# A minibinder against the enteropeptidase CUB domain

The starting design was a helical minibinder of 86 residues, and modelling could not settle how it sat on its target, the CUB domain of human enteropeptidase. All structures and changes in binding described here were computed, not measured.

Target sequence: CDGRFLLTGSSGSFQATHYPKPSETSVVCQWIIRVNQGLSIKLSFDDFNTYYTDILDIYEGVGSSKILRASIWETNPGTIRIFSNQVTATFLIESDESDYVGFNATYTAF

Starting binder: MSREEFLELYAEEFKIIRPKKRASFKKRLKKLKTKKEREKFIKEHKQEIRETIENLGEKVGAKELAKEFANLLMSNFEKFMAKKYQ

Structure prediction before any mutation:
């Protein structure tokens, strides 16, 4: 996951680029989730196993006005609800630790 | 400067300064035999991370963002160490 991705369906999934093998280089990946105006976005995570330096930031909104709502690492946070039709997720991969493989996430509009 | 922009700069800086062949933190810690050696290594590891982030912040004019990010990583590290090595 090196780069920026746009997700526009009412549901979808995204994951770290080097799942299941940890990255040997630092990268920042970004996903922008946009669902229909008036709806909210629910995030759920499957295989969440990141090192303390590999941080998934979940923002409400997009662009310069977005608001950080969660910084997630190591432990699956369960379901995260963002009451906006737009979410920005950014993932820093800094670890060279072979035991940490990233995450797999699913979103749904609600 | 946004947090997102800072993190992109940090990732590029980290590629330049990180030795590609350096053994992982876990492997390096496991090789140490005494509590004093491990505590010193942990202290030095934390200082290295903070200095890297704050030096970048100074270079790019984003000292407050760098401080906030460094504090976040230090908090995450303390929680990680408490869970892993209780």
């Amino acid at each position: 996951c090196d780069g920026r991705f746009l997700l526009t369906g009412s549901s979808g999934s995204f994951q770290a680029t080097h799942y299941p093998k940890p990255s040997e280089t630092s990268v920042v990946c970004q996903w922008i989730i946009r669902v229909n105006q008036g709806l909210s976005i629910k995030l759920s995570f499957d295989d969440f196993n990141t090192y303390y330096t590999d941080i998934l930031d979940i923002y409400e909104g997009v662009g310069s006005s977005k608001i950080l709502r969660a910084s997630i690492w190591e432990t699956n946070p369960g379901t995260i609800r963002i009451f906006s039709n737009q979410v920005t997720a950014t993932f820093l991969i800094e670890s060279d630790e072979s035991d940490y493989v990233g995450f797999n996430a699913t979103y749904t509009a609600f | 400067m946004s947090r997102e922009e800072f993190l992109e700069l940090y990732a590029e800086e980290f590629k330049i300064i990180r030795p590609k062949k350096r053994a992982s933190f876990k492997k390096r810690l496991k090789k140490l035999k005494t509590k004093k050696e491990r505590e010193k290594f942990i202290k030095e590891h934390k200082q290295e991370i903070r200095e890297t982030i704050e030096n970048l912040g100074e270079k790019v004019g984003a000292k407050e963002l760098a401080k906030e990010f460094a504090n976040l990583l230090m908090s995450n590290f303390e929680k990680f160490m408490a869970k892993k090595y209780q």

Each step mutated the running best and was compared with it.

## The three binder helices

Step 1 scored Arg3Leu, in helix 1. Predicted verdict: a loss. A positive side chain gave way to a hydrophobic one, but neither version could be placed reliably on the target, so no contact explained the result.

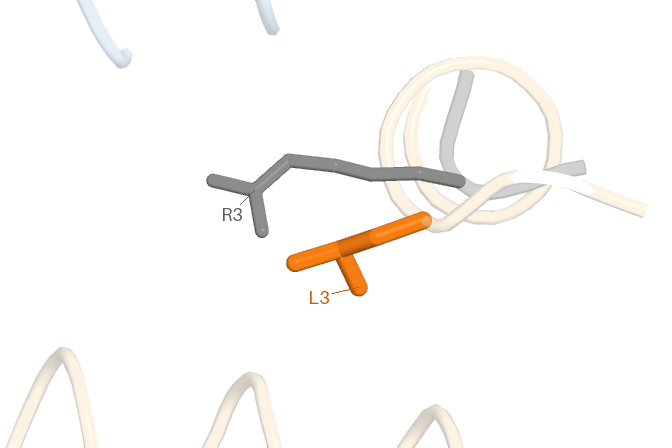
Arg3Leu, with the old binder laid onto the new pose, the old side chain gray and the new one orange; target residues, blue in close-ups, are too distant to appear here. Each close-up shows one of several predicted models, with close polar atoms joined by dashes; the text counts only contacts that most of the models share.

Owing to Phe80Ile in step 2, the modelled complex weakened. The mutation replaced an aromatic ring in helix 3 with a smaller, branched side chain. The binder's placement remained uncertain, leaving the cause open.

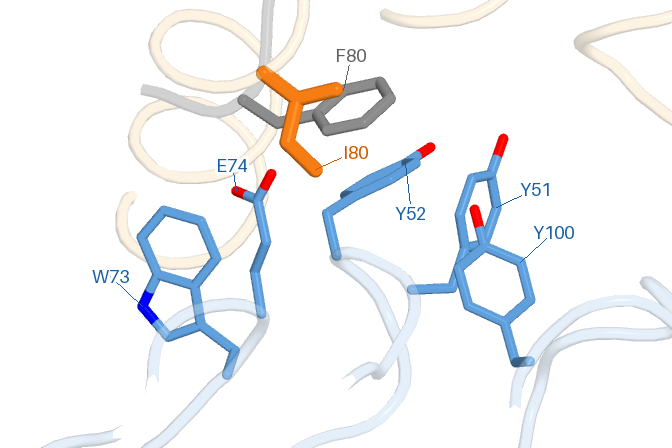
Phe80Ile, with target Tyr51, Tyr52, Trp73, Glu74 and Tyr100.

Against the target, the His45Ile variant of step 3 was predicted to perform on par with the running best. Exchanging a polar ring in helix 2 for a hydrocarbon still gave no dependable pose, and the starting design stayed in place.

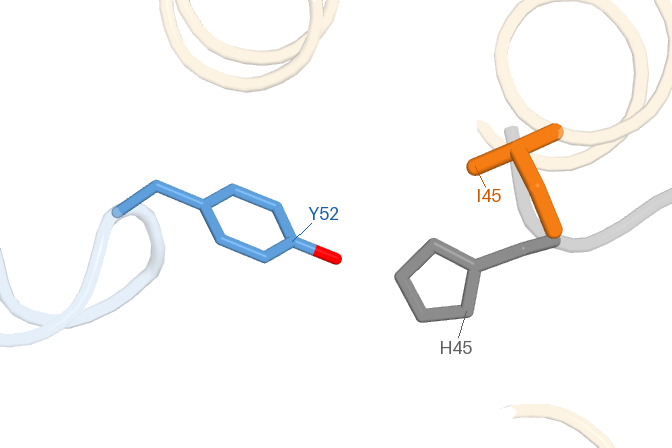
His45Ile beside target Tyr52.

## The start of helix 1 and the end of helix 3

Predicted binding after Glu4Pro/Phe77Leu, in step 4: about unchanged. This variant did take a defined position, with binder Pro4 against target Lys66 and Thr90, and binder Leu77 against target Tyr52. The effects of the two mutations could not be separated, and neither was kept.

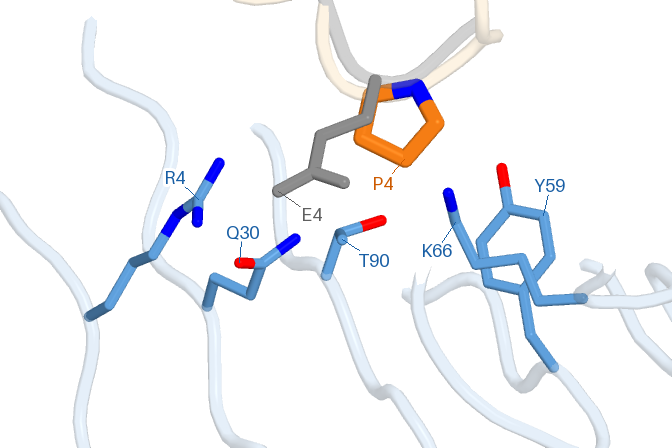
Glu4Pro among target Arg4, Gln30, Tyr59, Lys66 and Thr90.

If I had to sum up the prediction for Glu4Asp, step 5, it would be "far better". Where the running best had no clear placement, binder Asp4 formed a salt bridge with target Lys66, hydrogen-bonded to Gln30 and rested on Thr90, while its backbone hydrogen-bonded to target Tyr59. Aspartate carries glutamate's charge on a chain one carbon shorter, which may have let the start of helix 1 sit close against the target's strands. This variant became the running best.

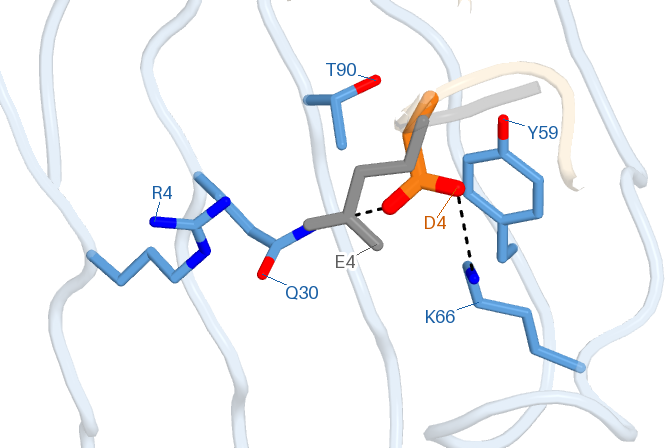
Glu4Asp among target Arg4, Gln30, Tyr59, Lys66 and Thr90.

Step 6 scored Lys83Phe, near the end of helix 3. Predicted verdict: a large loss. The lysine had lain against target Glu74 and formed a salt bridge with it, whereas the variant could no longer be placed with confidence. An uncharged ring cannot replace that ion pair, which probably helped hold this end of the helix.

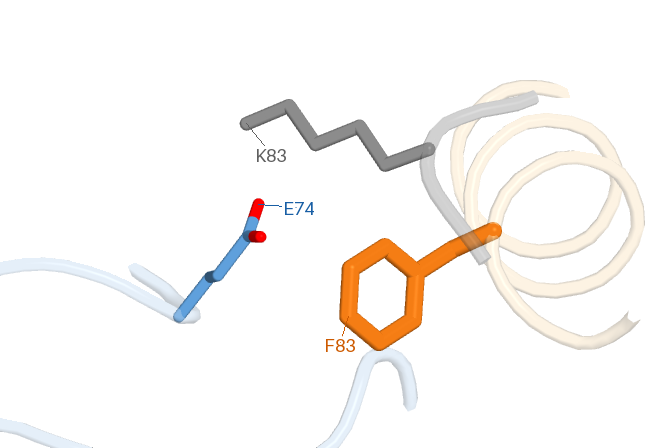
Lys83Phe near target Glu74, with the variant laid onto the earlier design's pose.

Owing to Lys79Trp in step 7, the computed complex weakened. Both the old and the new side chain leaned on target Trp73 from helix 3. Elsewhere, binder Lys27 and Ile49 gained contacts with target Ser98 and Tyr52, respectively. The contacts did not explain the decline, and Lys79 stayed.

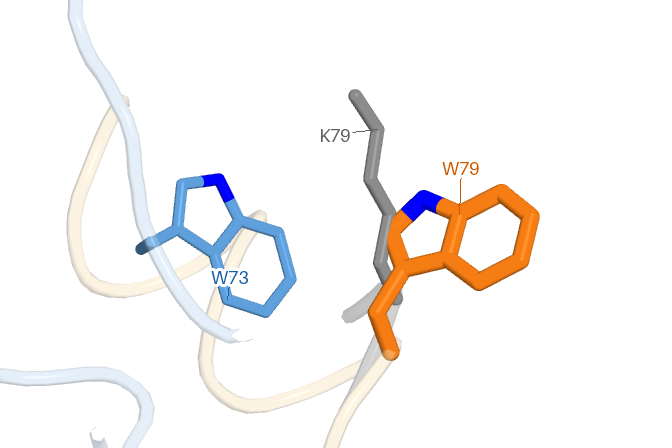
Lys79Trp beside target Trp73.

## Helix 1 along the target's strands

Against the target, the Ala11Tyr variant of step 8 was predicted to perform far worse than the running best. The alanine's methyl group had nestled against target Val27, and with tyrosine the binder lost its defined pose. The helix probably passed too close to the strand to admit a ring.

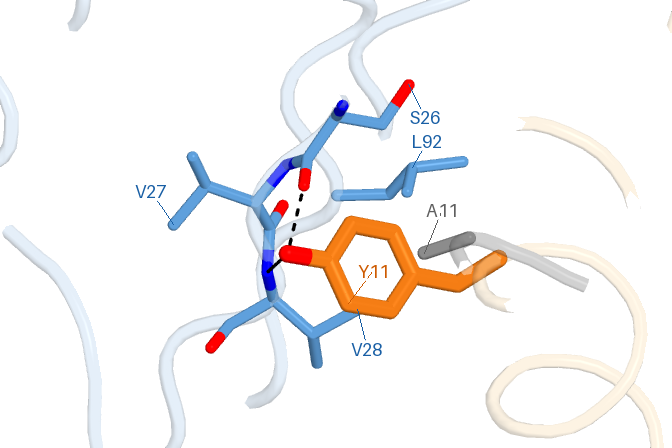
Ala11Tyr with target Ser26, Val27, Val28 and Leu92.

Expected binding after Asp4Thr, in step 9: reduced. Threonine only grazed target Gln30, Tyr59, Lys66 and Thr90, giving up the aspartate's salt bridge and hydrogen bonds. New contacts from binder Ile49 to target Tyr52 and from binder Leu73 to target Ile55 did not make up the difference. A short side chain without the charge was apparently not enough.

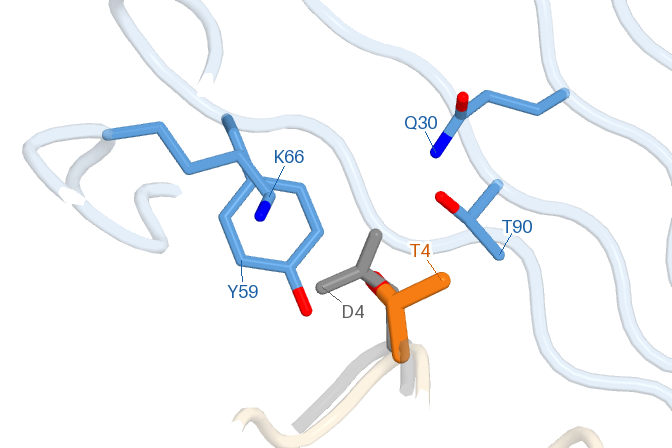
Asp4Thr with target Gln30, Tyr59, Lys66 and Thr90.

In a word, the prediction for Glu8Asp/Phe14Met in step 10 was "better". Binder Glu8 had paired with target Arg4 and lain against Val28; the shorter Asp8 lost that salt bridge and hardly reached the valine. Binder Met14 took over the phenylalanine's contact with target Glu94, and binder Arg28 gained a salt bridge to target Asp96. Neither mutation was tested alone, so the credit belonged to the pair, and both were carried forward.

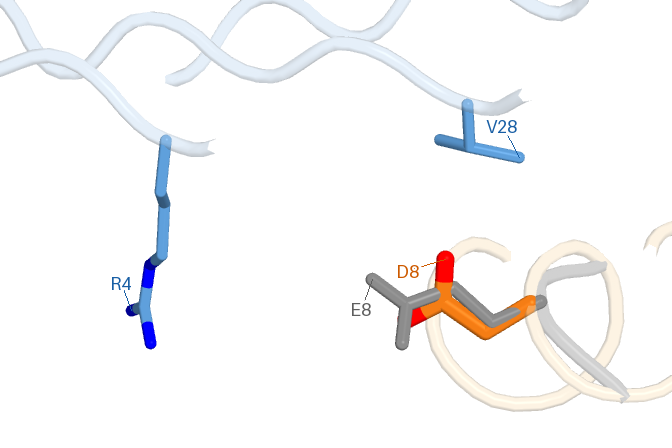
Glu8Asp with target Arg4 and Val28.

## The aromatic patch and the strand around target Val27

Step 11 scored Phe80Leu. Predicted verdict: a loss. From helix 3, the phenylalanine had touched target Tyr51, Tyr52 and Trp73. Leucine kept the tyrosines but lost the tryptophan, although binder Asp4 picked up a contact with target Thr90. Together with the earlier isoleucine result, this suggested that a broad, flat ring spans these aromatics better than an aliphatic side chain. Phe80 was retained.

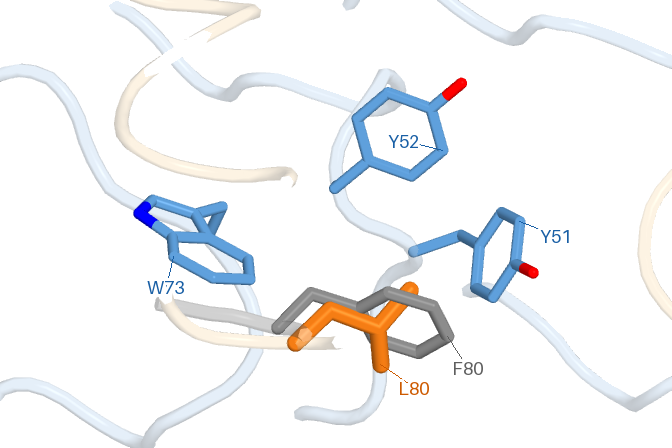
Phe80Leu with target Tyr51, Tyr52 and Trp73.

Owing to Ala11Leu in step 12, the modelled complex weakened sharply. Alanine had touched target Ser26 and Val27, and leucine reached Val28 and Leu92 as well. On either side of it, however, binder Asp4 lost its packing against target Tyr59 and binder Met14 came away from target Glu94. As with tyrosine, the added bulk probably kept helix 1 from seating properly.

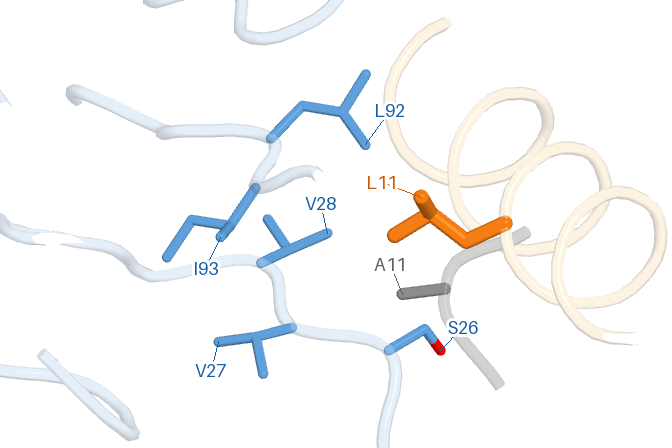
Ala11Leu with target Ser26, Val27, Val28, Leu92 and Ile93.

## The acidic loop

Against the target, the Arg18Gly variant of step 13 was predicted to perform far better than the running best. In helix 1, the arginine had formed a salt bridge with target Glu94 and hydrogen bonds to the backbone of Glu94 and Ser95. Glycine scarcely brushed Glu94, but binder Arg22 now bonded to that residue's backbone. Target Ser26 also gained a hydrogen bond with the backbone of binder Met14 and a contact with binder Lys15.

In exchange, binder Asp4 and Ser24 lost their hydrogen bonds to target Gln30 and Glu97, respectively, and binder Tyr10 left target Glu94. Removing a long side chain, even a well-connected one, may have let its neighbours fit more closely. This variant became the running best.

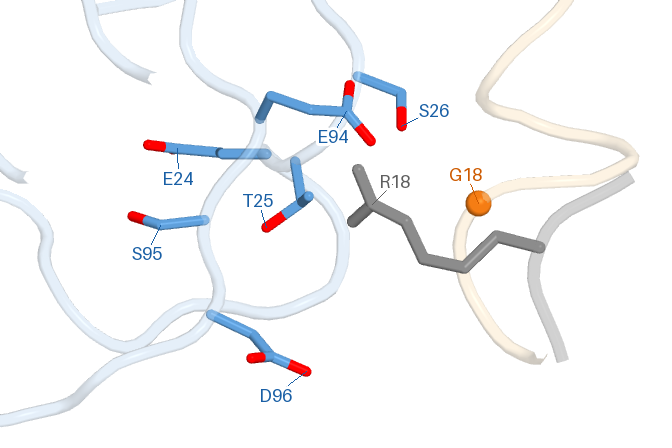
Arg18Gly with target Glu24, Thr25, Ser26, Glu94, Ser95 and Asp96.

## Helix 3 at target Trp73 and Tyr52

Computed binding after Lys79Ile, in step 14: greatly reduced. Lysine had lain against target Trp73, and the isoleucine variant had no reliable placement. Since tryptophan had also fared worse here, the site may prefer a slender, flexible chain with a positive tip, which can lie along an aromatic ring while keeping its charge in water.

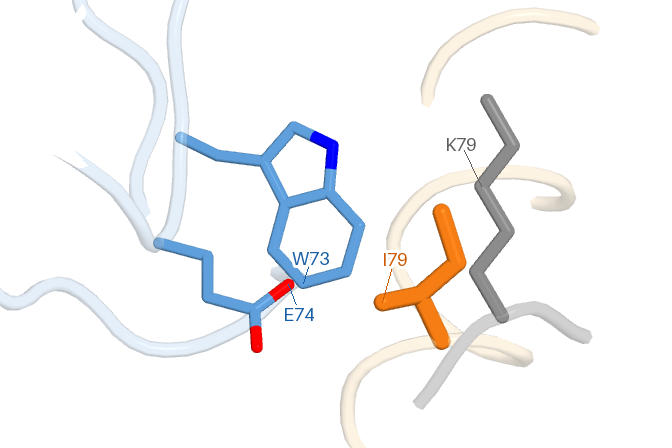
Lys79Ile near target Trp73 and Glu74, with the variant laid onto the earlier design's pose.

Summed up briefly, the prediction for Phe77Tyr in step 15 was "far worse". Either ring contacted target Tyr52, but with tyrosine the binder shifted. Binder Met14 lost its backbone hydrogen bond to target Ser26, and binder Lys26 lost its salt bridge to target Asp96. The added hydroxyl may have lacked room or a polar partner, disturbing contacts as far away as helix 1.

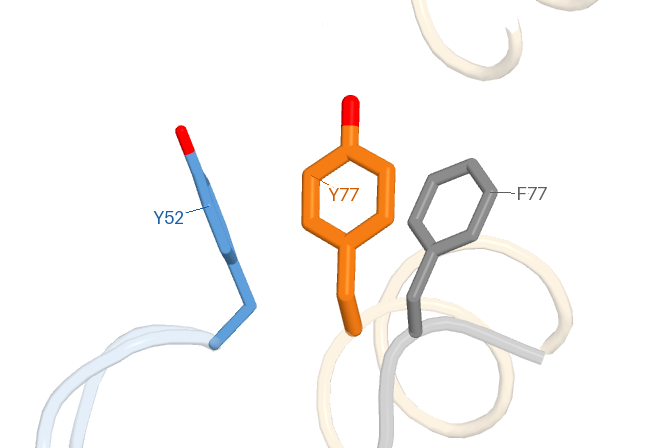
Phe77Tyr beside target Tyr52.

## The site around target Lys66

Step 16 scored Asp4Glu, a return to the starting residue. Predicted verdict: a large loss. Glutamate kept the salt bridge to target Lys66, added one to target Arg4 and hydrogen-bonded to Gln30, but the backbone bond to target Tyr59 disappeared. Binder Arg3 moved from target Tyr59 to Leu68, and binder Tyr10 engaged target Glu94. Binder Met14 lost its bond to target Ser26, and binder Arg22 its contact with target Ser95. The longer side chain seemed to gain its polar partners at the cost of the helix's seating, and Asp4 stayed.

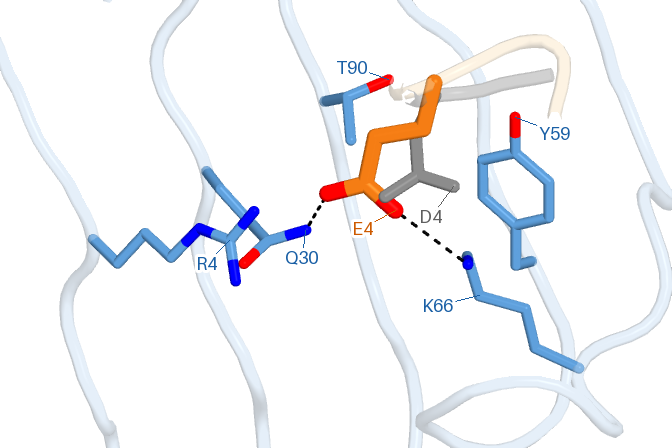
Asp4Glu among target Arg4, Gln30, Tyr59, Lys66 and Thr90.

## The whole interface

The overall best was the design from step 13, Glu4Asp/Glu8Asp/Phe14Met/Arg18Gly. It had a confidently modelled interface and was predicted to bind far better than the start.

Final binder: MSRDEFLDLYAEEMKIIGPKKRASFKKRLKKLKTKKEREKFIKEHKQEIRETIENLGEKVGAKELAKEFANLLMSNFEKFMAKKYQ

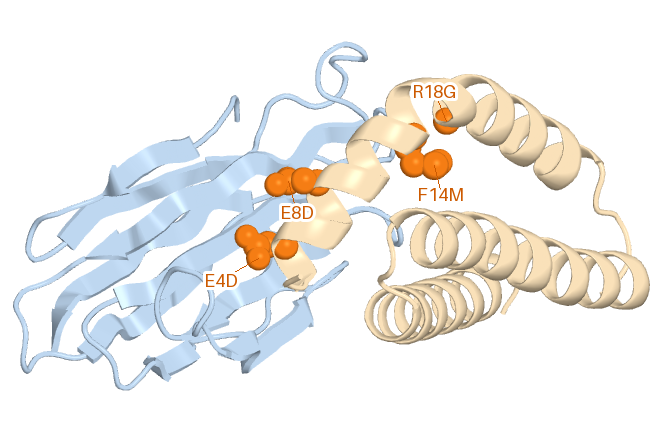
The final complex, with the target pale blue, the binder pale orange and the side chains that differ from the start as orange spheres.

Along helix 1, the predictions favored a close fit: aspartate at binder position 4, alanine at 11 and glycine at 18, with Asp8 and Met14 supported only as a pair. Of the residues tried at position 4, only aspartate showed the backbone hydrogen bond to target Tyr59. Complementary charges lined the helix in the final model, where binder Arg3 met target Asp57, Asp4 met target Lys66, and Arg22 and Lys26 met the target's acidic loop.

Along helix 3, they favored phenylalanine at 77 and 80 against the target's tyrosines, lysine at 79 beside target Trp73, and lysine at 83 opposite target Glu74. Binder Phe69, Leu72 and Leu73 added hydrophobic contact around target Ile55 and Tyr52, and binder Asn76 hydrogen-bonded to target Trp73 and the Tyr52 backbone, though these positions were never varied. From helix 2, His45 hydrogen-bonded to target Tyr52.

The predictions disfavored bulk at binder position 11, glutamate or threonine at 4, a ring hydroxyl at 77, aliphatic replacements at 80 and hydrophobic substitutes for the lysines at 79 and 83. Extra contacts at one residue did not pay when the rest of its helix lost its fit.